Mutating a minibinder against a TACK group oxidoreductase

Target, an oxidoreductase from the TACK group of archaea: MAQQIFILRDPLRCSGCRLCEVACSLHHEGTVWPEASRIRVFELYPGVDVPQTCAQCRDYPCIKACGQAALRVDEKTGAVIVDEAKCTGCGDCVRACPGKVMRLHPKTGKAMVCDLCGGEPECVKACQDAGFHALQVVPYESVALKIYSIFPEEVARRLHETLYGGEEVFLG

Starting binder, a 63-residue miniprotein: QRHERMFKALVKSKSLAKKLIKLFKKEGIKNPEEMVEIIAKRFKLDPYDKGGKEFLEELKKEQ

The site centred on a target helix bearing Leu19, Val22, Ala23 and Leu26, flanked by loops and by the acidic Glu43, Glu122 and Asp129. The binder's first two helices covered this nonpolar patch, while its third reached the target's Val32 and Pro34. Every structure and binding outcome described here was computed, not measured. Each variant was built on the baseline, the best design up to that point.

E27Q/L59I was predicted to bind more strongly than the starting design and became the baseline. Binder residue 27 only grazed the target's Gly30 as either glutamate or glutamine, and residue 59, in the fourth helix, made no lasting contact. The contacts did not explain the gain.

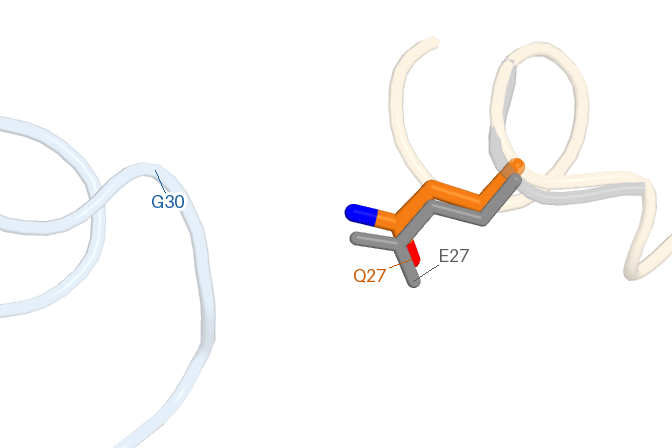
E27Q beside target Gly30, with the old side chain in gray, the new one in orange and the target in blue. In every panel, a dashed line is a polar contact in that particular model; the text counts only contacts that most of the models share.

D46N/D49R was a probable improvement and was carried forward. Neither binder loop position touched the target steadily before or after. Removing two negative charges and adding a positive one may have suited the site's acidic residues from a distance.

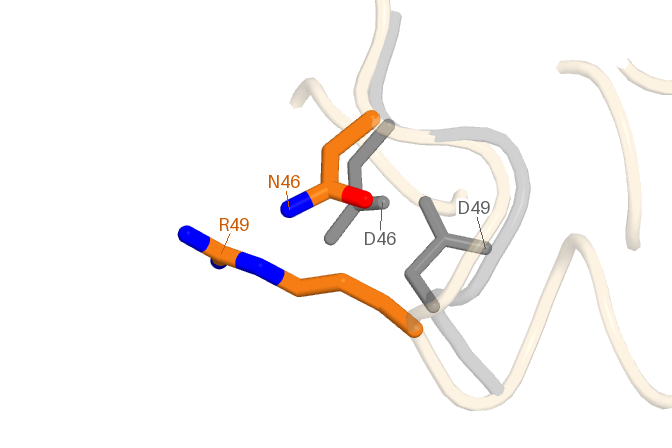
D46N/D49R, with no target residue near enough to draw.

After R5N/K12F/L16I/L23R, modelled binding fell sharply. In the binder's first helix, Asn5 lost arginine's salt bridge to target Asp49, and Phe12 gave up lysine's contact with Ala130. In the second, Ile16 reached target Ala126 and Asp129 but left Leu19, while Arg23 added a hydrogen bond to the Gly30 backbone. The losses apparently outweighed the additions.

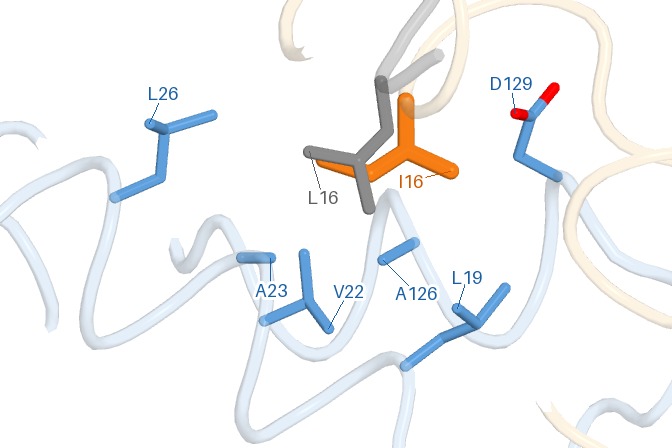
L16I among target Leu19, Val22, Ala23, Ala126 and Asp129.

R2K/L10M/K12E/R42L appeared highly detrimental to predicted binding. Binder positions 2, 10 and 12 kept their partners, although Glu12 brought negative charge near target Asp129. In the third helix, Leu42 lay against target Val32 and Pro34 but could not replace arginine's hydrogen bond to the Val32 backbone, a plausible cost.

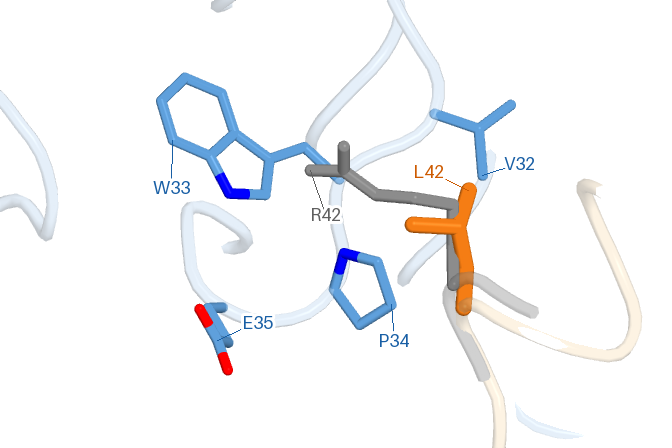
R42L near target Val32 and Pro34.

S15R/N31D was expected to bind as well as the baseline, which stayed in place. In the binder's second helix, Ser15 had only brushed target Asp129, whereas arginine formed salt bridges with it and Glu122. Loop residue 31 remained out of contact. Exposed salt bridges often yield little, because water already satisfies the charges.

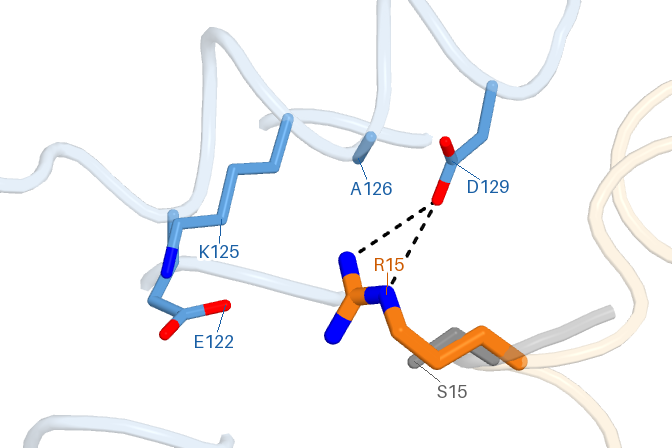
S15R near target Glu122 and Asp129.

I29K/R42G was a probable severe impairment. Binder loop residue 29 had no steady target partner in either form. Gly42 lost the hydrogen bond to target Val32, and binder Leu20 also slipped off that valine. Glycine tends to destabilize helices, so the fold may have suffered too.

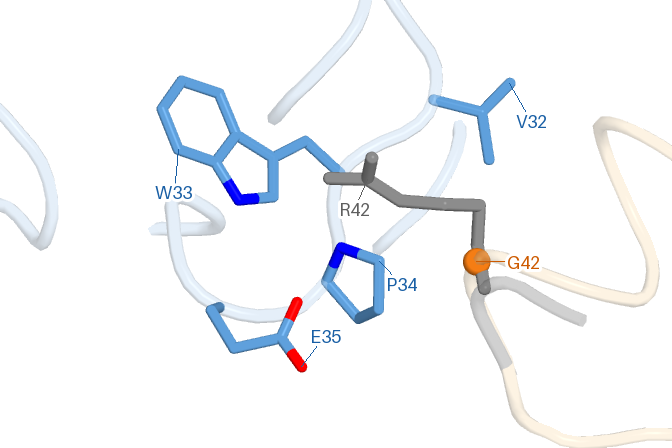
R42G near target Val32 and Pro34.

According to the model, K19P/F43L moved binding far downward. Proline removed binder Lys19's salt bridge to target Glu122 and probably strained the second helix. In the third helix, Phe43 had spread across target Arg18, Glu21, Val22, Val32 and Pro34, and the smaller leucine no longer reached Glu21 or Val32.

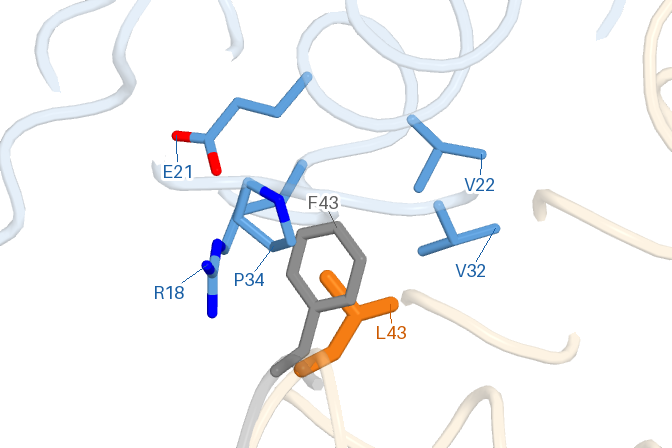
F43L facing target Arg18, Glu21, Val22, Val32 and Pro34.

R42K/F43S looked very damaging to computed binding. The binder's Lys42 touched target Val32 without hydrogen bonding to it, so positive charge alone did not reproduce arginine's interaction. Ser43 kept none of the ring's nonpolar contacts, offering only a backbone hydrogen bond to target Arg18.

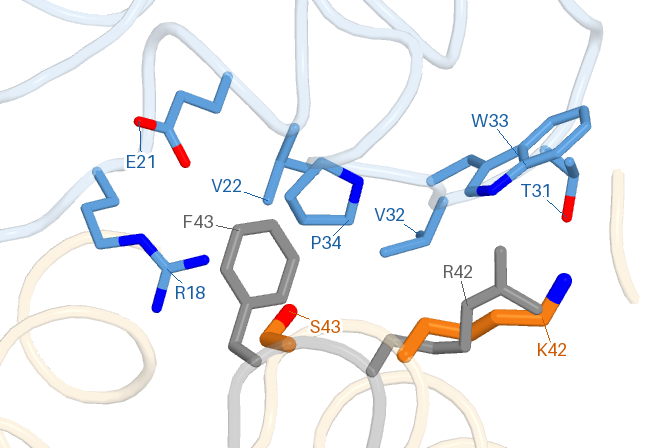
R42K/F43S near target Arg18, Val22, Val32 and Pro34.

S15Q/L20W was predicted to be about as effective as the baseline and was not kept. In the binder's second helix, Gln15 engaged target Asp129 more closely, while Trp20 retained Val22 and Val32 but lost Leu26. Binder Lys19 also lost its salt bridge. Gains and losses may have cancelled.

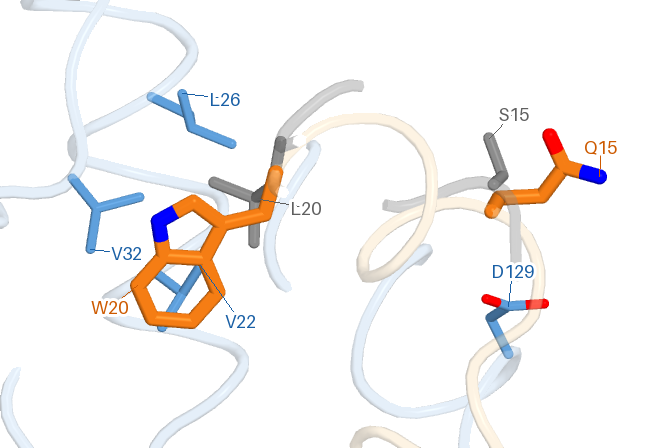
S15Q/L20W with target Val22, Leu26, Val32 and Asp129.

S13N/L16T/L23Y/R42W was a likely major setback. The model could not place this binder reliably, so its new contacts were unknown. Binder Ser13 had touched target Asp129 and Ala130, Leu23 had touched Gly30, and Arg42 had bonded to Val32. Replacing Leu16 with a small polar threonine may have left the target's Leu19, Val22 and Ala23 poorly covered.

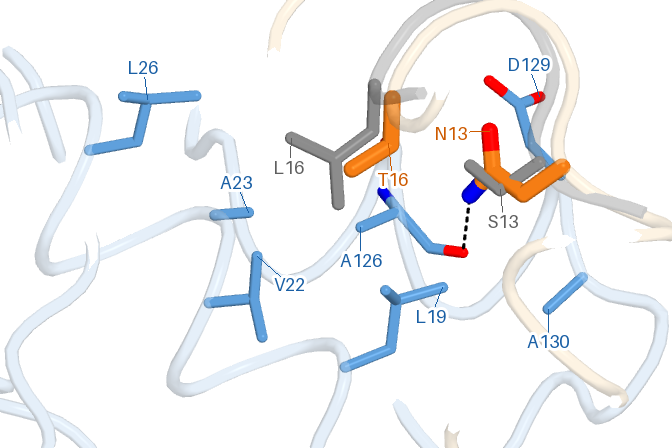
S13N/L16T near target Leu19, Val22, Ala23, Asp129 and Ala130.

With A9S/F43L, predicted binding dropped steeply. In the binder's first helix, Ala9 had nestled against target Cys17 and Leu19, but the more polar serine kept only Cys17. Leu43 again fell short of target Glu21 and Val32. This repeated loss suggested a need for the broad aromatic ring, although F43L was never tested alone.

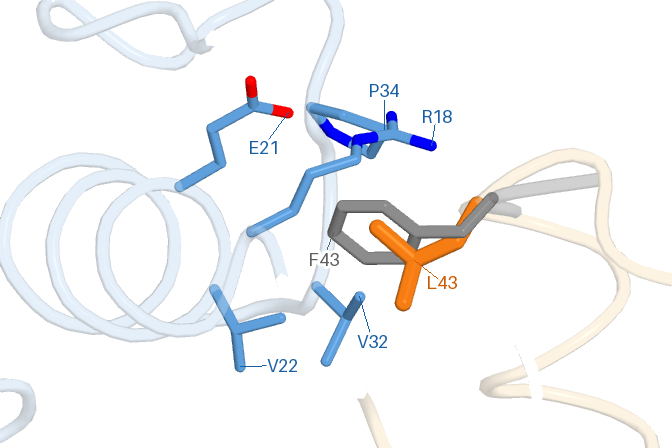
F43L beside target Arg18, Glu21, Val22, Val32 and Pro34.

E4N/L23A/N31D/E33L appeared beneficial to modelled binding and became the baseline. Binder positions 4, 31 and 33 stayed clear of the target. In the second helix, Leu23 had rested against target Gly30, whereas alanine only skimmed Gly30 and Leu26. Binder Gln27 gained a hydrogen bond to the Gly30 backbone, while Leu20 lost touch with Val22. The smaller side chain may have let Gln27 approach, but no mutation could be credited individually.

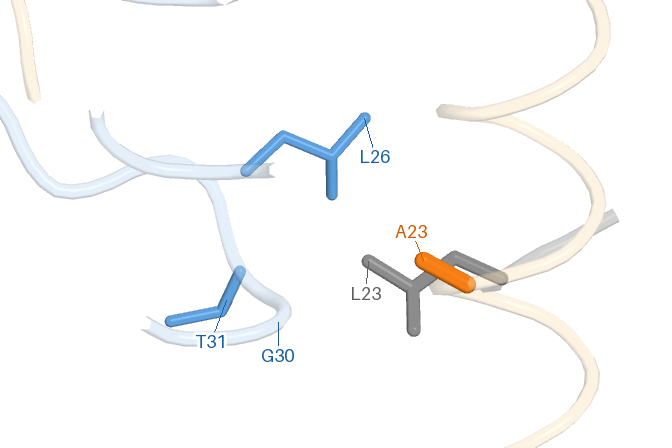
L23A near target Leu26 and Gly30.

S15R/K44G was expected to match the new baseline, which was retained. Binder Arg15 again bridged to target Glu122 and Asp129, now also touching Lys125, while binder Ser13 lost contact with Asp129. Loop residue 44 had no steady partner either way. Once more, the extra salt bridges brought no evident reward.

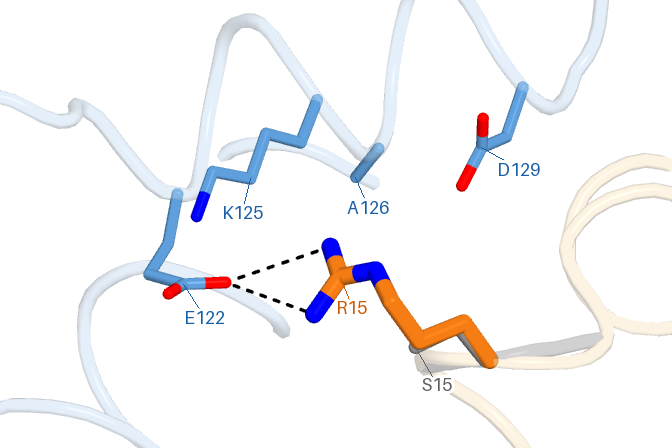
S15R near target Glu122, Lys125 and Asp129.

L10R/L16I was probably a serious impairment, and no dependable binding arrangement emerged. Both binder leucines had touched target Leu19, with Leu16 also covering Val22 and Ala23. A charge on this nonpolar patch could have been costly, as could isoleucine's different branching, which had already accompanied a loss of Leu19 contact.

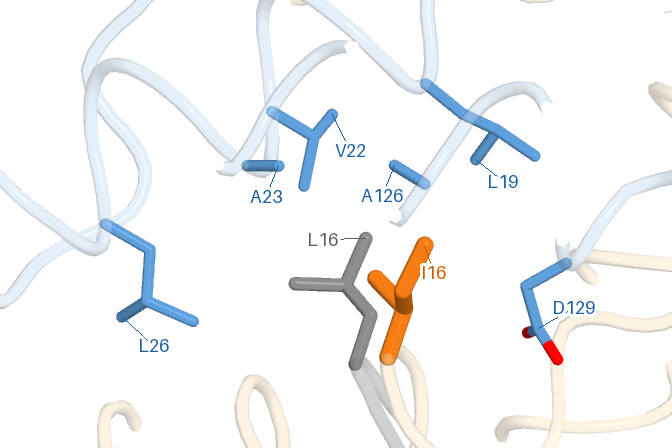
L10R/L16I, showing the L16I mutation near target Leu19, Val22 and Ala23.

Computed binding declined greatly after R5Q/L10F/K12E/Q27T. Binder Gln5 still touched target Cys17 but lacked arginine's salt bridges to Glu43 and Asp49 and its hydrogen bond to the Ser15 backbone. Phe10 only grazed target Leu19, Glu12 stayed on Ala130, and the shorter Thr27 lost Gly30. Binder Arg2 took over both salt bridges, apparently without making up for the losses.

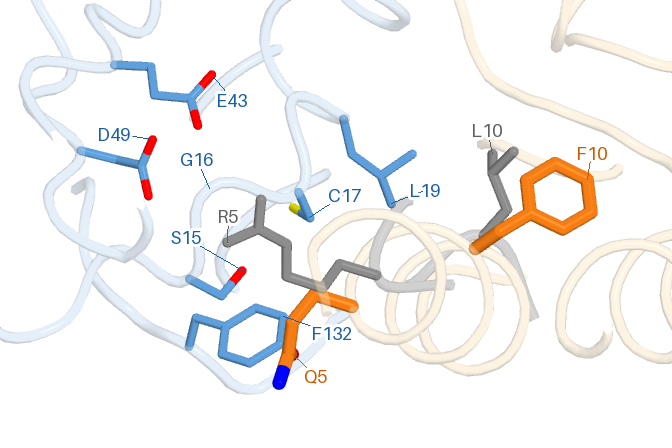
R5Q/L10F near target Ser15, Cys17, Leu19, Glu43 and Asp49.

M6I/L10F/S13H/R42V appeared strongly detrimental to predicted binding, and the binder's placement was too uncertain to read. Previously, binder Met6 had covered target Cys17, Arg18 and Val22, Leu10 had met Leu19, and Ser13 had met Asp129. Valine's side chain could not have supplied Arg42's hydrogen bonds to target Thr31 and Val32, but the blame could not be apportioned.

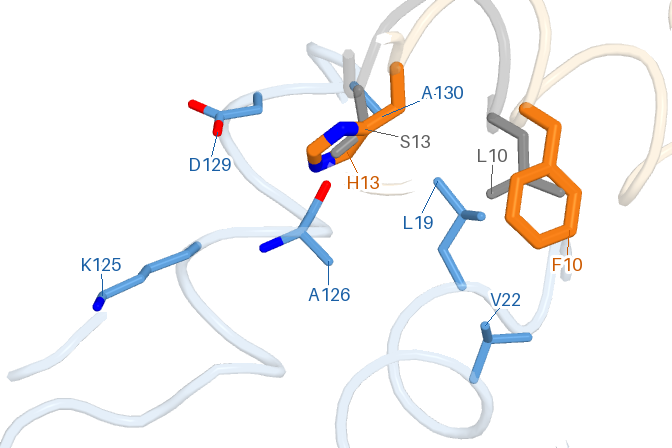
L10F/S13H near target Leu19, Val22, Asp129 and Ala130.

The best design carried E4N/L23A/E27Q/N31D/E33L/D46N/D49R/L59I. It was predicted to bind far better than the start, with a confidently modelled interface.

Final binder: QRHNRMFKALVKSKSLAKKLIKAFKKQGIKDPLEMVEIIAKRFKLNPYRKGGKEFLEEIKKEQ

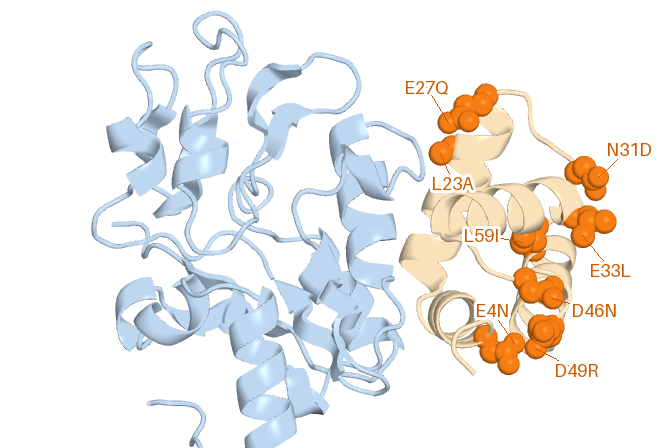
The final complex, with the target in pale blue, the binder in pale orange and the mutated side chains as orange spheres.

Against this target, the predictions favored nonpolar binder residues over the patch from Cys17 to Leu26: Met6, a small Ala9, and leucines at 10, 16 and 20. They favored a broad aromatic ring at binder position 43, spanning target Val22, Val32 and Pro34. Around that core, they favored Arg5 for target Glu43 and Asp49, Arg42 for hydrogen bonds to target Thr31 and Val32, Lys19 for target Glu122, and a small Ala23 with Gln27 beside target Gly30.

Variants that replaced binder Arg5, Leu10, Leu16, Arg42 or Phe43, or put proline or glycine into a contacting helix, were all predicted to bind much worse, while new salt bridges from position 15 brought no gain. Mutations always came in groups, so each assignment remained an inference. The predicted improvements all left the core residues intact and removed negative charge overall, at the rim of the interface or beyond it.